Tuning a nanobody against a Flavobacteriaceae response regulator domain

The surface covered by this nanobody was made of two helices and the loops beside them, on a response regulatory domain-containing protein from Flavobacteriaceae. It combined a patch of aromatic and aliphatic side chains with several acidic ones, close to the protein's N-terminus. All structures and binding effects described here were predicted by computer, and none was measured.

Target sequence: MAENTRILVVDDDSGIGEMLKTLLEFYGFEVTVSEKPDETEEIIKEKNIDLVMLDMLISGVNGTDVCARLRKNEATSEIPILMMSALHDAGLKCRNAGANDFIAKPFEMEDLIAKINKILDKKESQS

Starting nanobody: QVQLVETGGGLVQPGGSLRLSCTASGFTFRDSVMNWVRQAPGKGLEWLSRIGTYRGPAKYADSVKGRFTISRDNAKNTLYLQMNSLQPDDTAVYFCARGRFDLEIGEPYFDSWGQGTQVTVSS

Computed backbone of the complex, before any changes:
């Protein structure tokens, strides 16, 4: 029996979070949504999260700081992170904070799914 | 140009098994949600099963749960349906279909279909 791939979406916009949950569940992922960046490490551990989608601006918190924090914590340091940004040129900032990739808002469904699967493929090939 | 081609149908006795294949081209198969749907004589379309893009779980209609297994081989761009314990009510044309999600209305739909393969269960 194949294990479900588990995604955590961290975004303080509940409409975006629920839209992403519905979309990603249709594509076969198990999704948890959090509006609180402080909970991120706890959820990753509790739910055995395989990939984090992290908004760059979360209730006034810079998502790149959350990403850097995850990289410094031994328990979460290797987790795949896809950052979401309204700035299409935010890729360097996201990579400097430790993200695996980024996607600009608004995004196309196919681009989002392809980026997620590409990140997950790299994780599998390195195991 | 999207193409979906089903094979593997045929005549089988009640209780028998068949494996259907659907070969896909013209799109990124790995990134697509794939489905099996059937149409029995004189009936409407019946959704049977769906499989996600990565290691997501398969989903099944109650009518086939436990008897049918959907799977995919992304290296071969091929979708499969293993059908066991076939009964006369399973007689139908079987289609594979690519599923999409319409973000504006929040509903799934099928945007591409194969021509189907006939399965006939008869003694």
């Amino acid at each position: 029996m194949a294990e479900n791939t588990r995604i955590l979406v961290v975004d303080d916009d509940s409409g975006i979070g629920e839209m992403l949950k519905t979309l990603l569940e249709f594509y076969g992922f198990e999704v948890t949504v959090s509006e609180k960046p402080d909970e991120t490490e706890e959820i990753i551990k509790e739910k055995n999260i395989d990939l984090v989608m992290l908004d760059m601006l979360i209730s006034g918190v810079n998502g790149t700081d959350v990403c850097a924090r995850l990289r410094k914590n031994e328990a979460t340091s290797e987790i795949p992170i896809l950052m979401m940004s309204a700035l299409h040129d935010a890729g360097l900032k996201c990579r400097n904070a430790g993200a695996n990739d980024f996607i600009a808002k608004p995004f196309e469904m196919e681009d989002l799914i392809a980026k997620i699967n590409k990140i997950l493929d790299k994780k599998e090939s390195q195991s | 140009q999207v193409q979906l081609v089903e094979t593997g149908g045929g005549l089988v006795q009640p209780g028998g098994s068949l494996r259907l294949s659907c070969t896909a081209s013209g799109f990124t198969f790995r990134d697509s949600v794939m489905n099996w749907v059937r149409q029995a004589p004189g009936k409407g379309l019946e959704w049977l099963s769906r499989i996600g893009t990565y290691r997501g779980p398969a989903k099944y209609a109650d009518s086939v749960k436990g008897r049918f297994t959907i799977s995919r081989d992304n290296a071969k761009n091929t979708l499969y349906l293993q059908m066991n314990s076939l009964q006369p009510d399973d007689t139908a044309v079987y289609f594979c279909a690519r599923g999409r999600f319409d973000l504006e209305i929040g509903e799934p739909y099928f945007d591409s279909w194969g021509q189907g393969t006939q399965v006939t269960v008869s003694s």

Residues are numbered sequentially along each chain, not by an antibody scheme. At the start, the binder's CDR1 reached the target's N117 and D121, CDR2 lay along Y27 to F29 and extended to E124, and CDR3 covered L23 and F26. Each design was made from, and compared with, the parent sequence, meaning the best one so far.

V33K/Y54V/G99Q was a far poorer predicted binder. In the parent, V33 rested on the target's F26 and Y27, Y54 lay against F29 and L120 and hydrogen-bonded to E124, and G99 grazed F26. The variant could not be placed reliably. A charge beside aromatic rings or the missing tyrosine may have hurt, but the mutations' effects could not be separated.

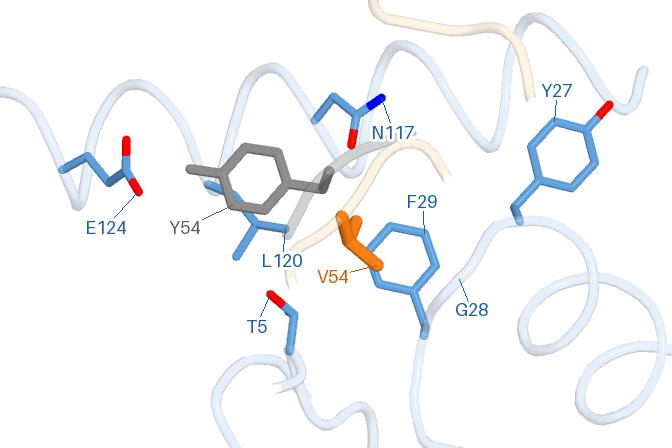
Y54V laid onto the parent's pose, with the old side chain gray, the new one orange, and target residues including F29, L120 and E124 blue. These views use one predicted model apiece and draw its polar contacts as dashes; the text counts only contacts that most of the models share.

R50Y/T53F gave a large predicted loss. The binder's R50 had only brushed the target's F26, while T53 sat against Y27 and shared a backbone hydrogen bond with it. No dependable pose emerged, so crowding of that pairing by phenylalanine remained only a possibility.

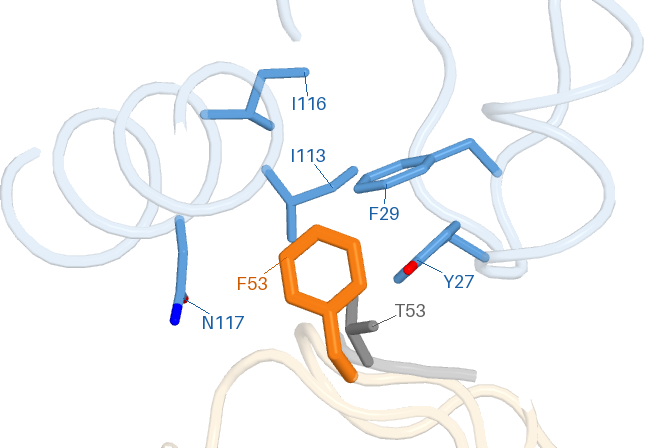
T53F beside the target's Y27, F29 and I113.

R30G/G52M/T53V was a poorer predicted binder. M52 settled onto the target's Y27 and G28, and V53 kept the backbone bond while adding contact with F29. Glycine at position 30, however, gave up the salt bridge to the target's D121, which may have outweighed the added packing.

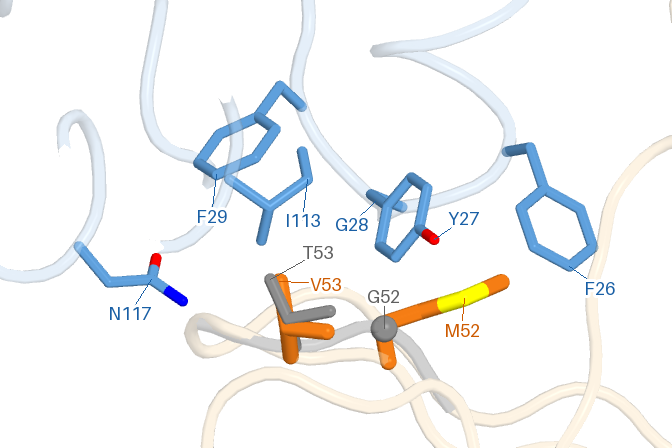
T53V and G52M with the target's Y27, G28 and F29.

R55N left predicted binding about the same. The arginine's salt bridge to the target's E124 vanished, and asparagine found no lasting partner. Next door, the binder's Y54 traded the target's F29 and L120 for D121. Either the bridge mattered little or this shift compensated.

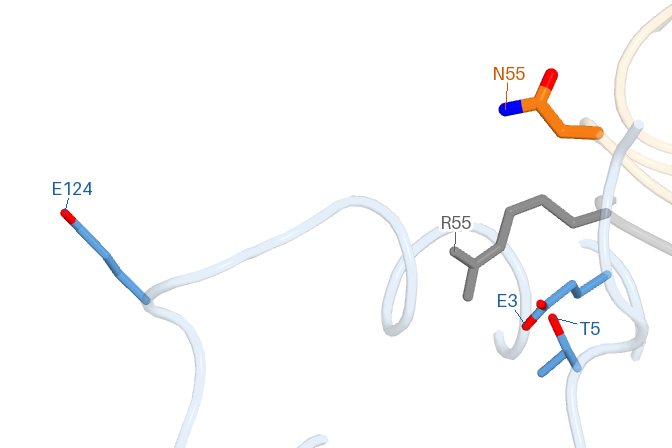
R55N near the target's E3, T5 and E124.

F101Y made no appreciable difference to the prediction. Both rings lay against the target's T22, L23 and F26, suggesting that this patch accepted the extra hydroxyl without rewarding it.

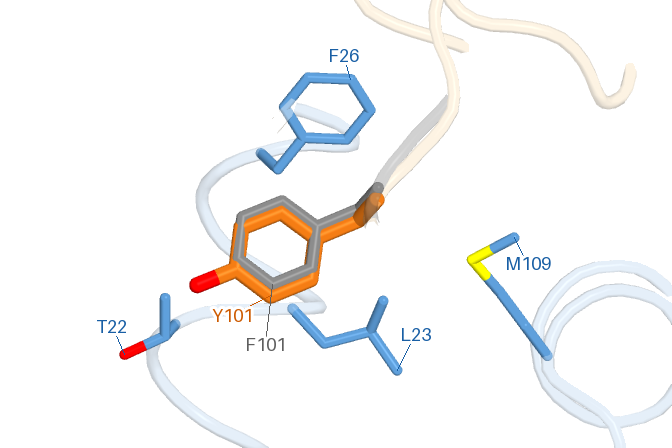
F101Y with the target's T22, L23, F26 and M109.

With R50L/G56Y/R100E came a predicted loss. Positions 50 and 56 had contributed little contact, whereas R100 had formed a salt bridge with the target's E110. Glutamate there could have repelled E110, but the variant's placement was too uncertain to tell.

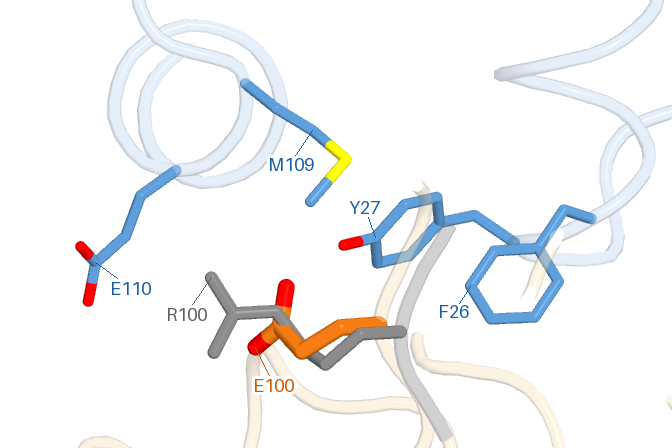
R100E near the target's M109 and E110.

D31Y/R50Y/G99F came out as a poorer predicted binder. Y31 still touched the target's A114 and N117, but lacked aspartate's hydrogen bond to N117 and its contact with I113. Y50 only skimmed the target's E25 and F26, and F99 pressed against F26. The added rings brought no net benefit, though no single one could be blamed.

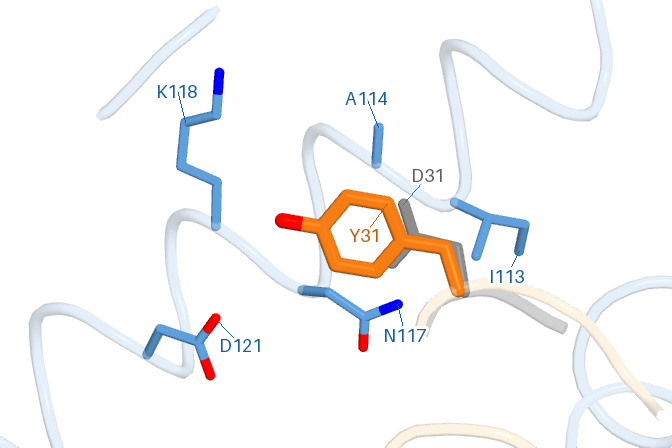
D31Y with the target's I113, A114 and N117.

T53V alone was neutral in the prediction. Swapping threonine's hydroxyl for a methyl preserved the backbone bond to the target's Y27 and added contact with F29, while the binder's Y54 picked up the target's T5. These extra contacts did not translate into a gain, and the mutation was not kept.

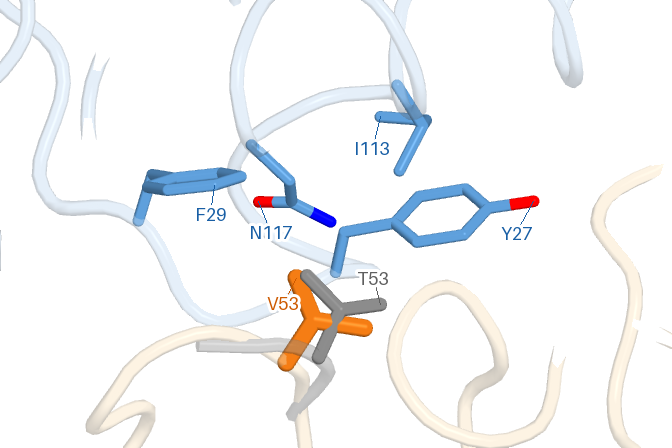
T53V beside the target's Y27 and F29.

D31N/G56Y left predicted binding essentially unchanged. N31 retained the hydrogen bond to the target's N117 but lost contact with I113 and A114, and Y56 had no stable partner. Elsewhere, the binder's T53 lost its backbone bond while R50 and Y54 gained packing. Position 31 apparently did not need a negative charge.

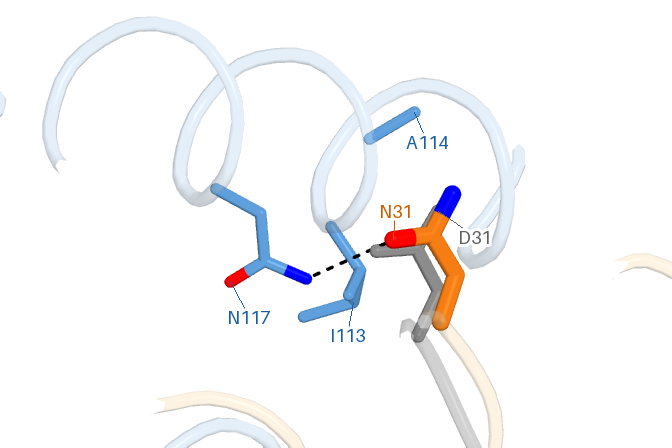
D31N with the target's I113, A114 and N117.

R100V produced neither a predicted gain nor a loss. Valine gave up the salt bridge to the target's E110 and only grazed F26 and Y27, while the binder's R50 made closer contact with F26. The bridge therefore looked dispensable, and the starting nanobody remained the parent sequence.

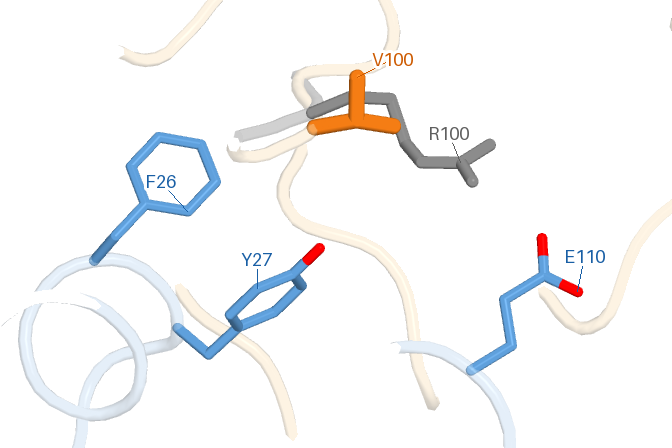
R100V near the target's F26, Y27 and E110.

Y54R was a better predicted binder and became the parent sequence. Like tyrosine, arginine lay against the target's F29 and L120, but it also touched T5 and replaced tyrosine's hydrogen bonds with salt bridges to D121 and E124. Its hydrocarbon stem and positive tip probably suited this nonpolar patch edged with acids. The binder's R50 also gained packing on F26, and R55 a backbone hydrogen bond to T5.

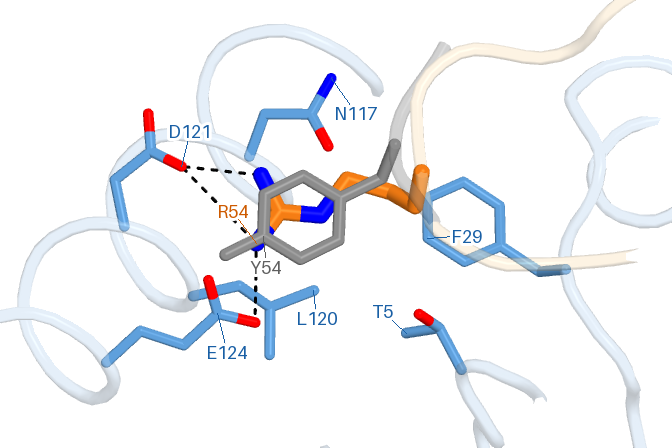
Y54R with the target's F29, L120, D121 and E124.

G52M/T53V/G56S brought a predicted gain, and all three mutations were carried forward. M52 covered the target's Y27 and G28, which glycine had hardly reached. V53 lost the hydrogen bond to N117 that threonine made in this parent, but kept the Y27 pairing and added F29. S56 hydrogen-bonded to the target's N4 and leaned on G28.

Around them, the binder's R54 gained a hydrogen bond to N117, while its packing on T5, R55's bond to T5 and R50's packing on F26 were lost. G52M/T53V had earlier been part of a predicted loss with R30G. The contrast hinted that R30 mattered, although R54 and S56 also distinguished the two designs.

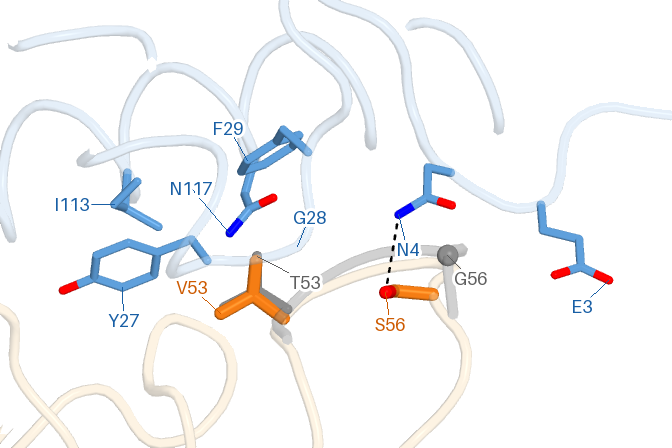
T53V and G56S with the target's N4, Y27, G28 and F29.

R30G/R55I was a poorer predicted binder than this parent. I55 rested on the target's A2 and E3, where arginine had made only glancing contact, and G30 again surrendered the D121 salt bridge and most contact with N117. That repetition made R30G the likelier cause, without isolating it.

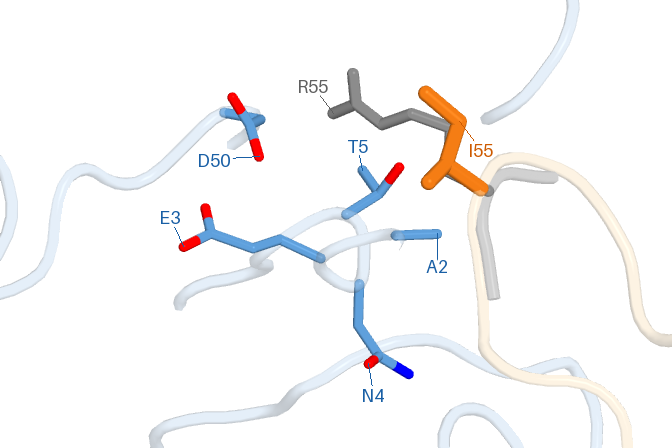
R55I near the target's A2, E3 and N4.

M34L/G99S yielded a predicted gain and became the parent sequence. Neither methionine nor leucine at position 34 made sustained contact with the target, while serine at 99 sat against the target's F26, which glycine had merely brushed. The binder's R55 gained a backbone pairing with E3, though R30 lost its packing on N117 and S56 its bond to N4. Serine may have filled a small gap, but an indirect effect of leucine within the nanobody was also possible.

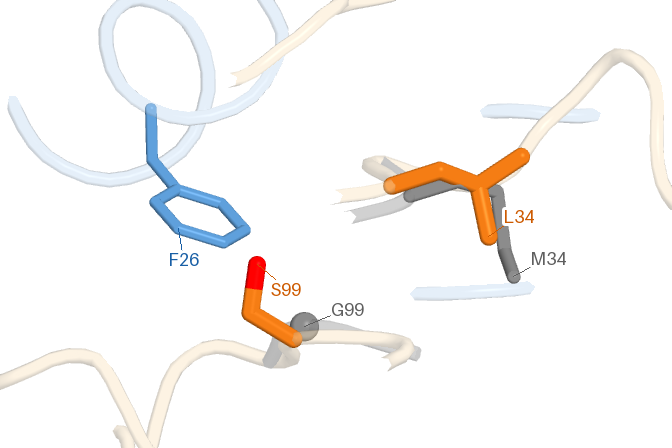
G99S and M34L with the target's F26.

R55G/S56I led to a large predicted loss. G55 no longer paired with the backbone of the target's E3, and I56 left G28 to hover by A2, E3 and N4. The binder's P57 shifted from A2 to N4, and R30 regained contact with N117. Flexible glycine beside branched isoleucine may have reshaped the loop, though the contacts alone did not explain so large an effect.

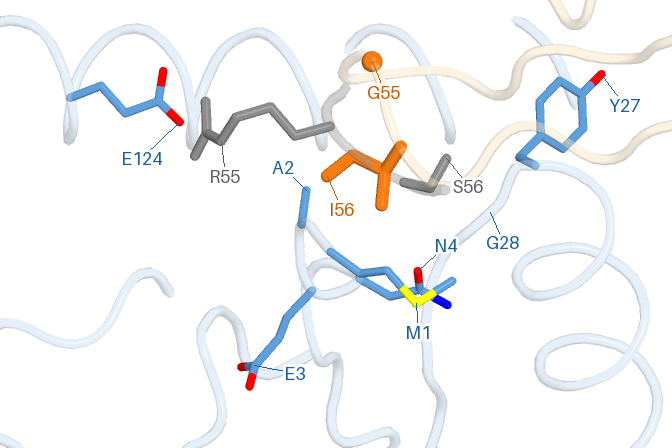
S56I and R55G with the target's A2, E3, N4 and G28.

The best design overall carried M34L/G52M/T53V/Y54R/G56S/G99S. It was a far better predicted binder than the start, and its interface was modelled with confidence.

Final nanobody: QVQLVETGGGLVQPGGSLRLSCTASGFTFRDSVLNWVRQAPGKGLEWLSRIMVRRSPAKYADSVKGRFTISRDNAKNTLYLQMNSLQPDDTAVYFCARSRFDLEIGEPYFDSWGQGTQVTVSS

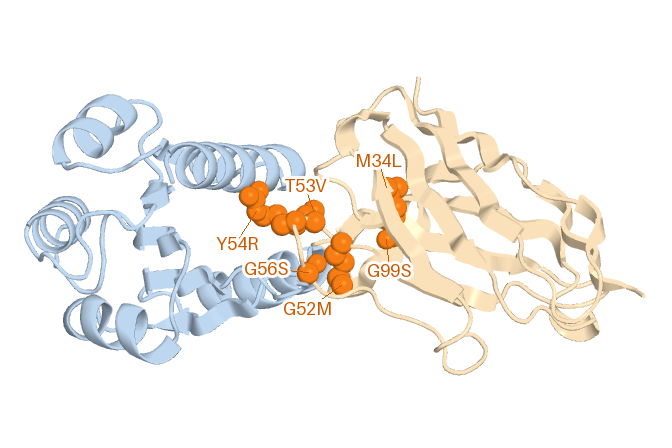
The whole final complex, with the target pale blue, the binder pale orange, and side chains that differ from the start as orange spheres.

The predictions favored a binder that covered the target's hydrophobic patch and met its acidic edge with positive charge. Nonpolar V33, F101, L103 and P108 on the binder together covered the target's M19, L23, F26 and Y27, with tyrosine an acceptable alternative at 101. Arginine at 54, reaching D121 and E124, was the only mutation to give a predicted gain alone, and R30, also paired with D121, appeared worth keeping. Salt bridges were not all equal, since those from the binder's R55 and R100 could each be removed at little predicted cost.

The favored binder also had a hydrogen-bonding side chain at 31 facing the target's N117, methionine at 52, a compact residue at 53 paired with the backbone of Y27, and small serines at 56 and 99 against G28 and F26. Most of these were judged only in combination. With the same caution, the predictions argued against glycine at 30, lysine at 33, valine at 54, glutamate at 100, aromatic rings at 31, 50 or 53, large side chains at 99, and glycine at 55 alongside isoleucine at 56.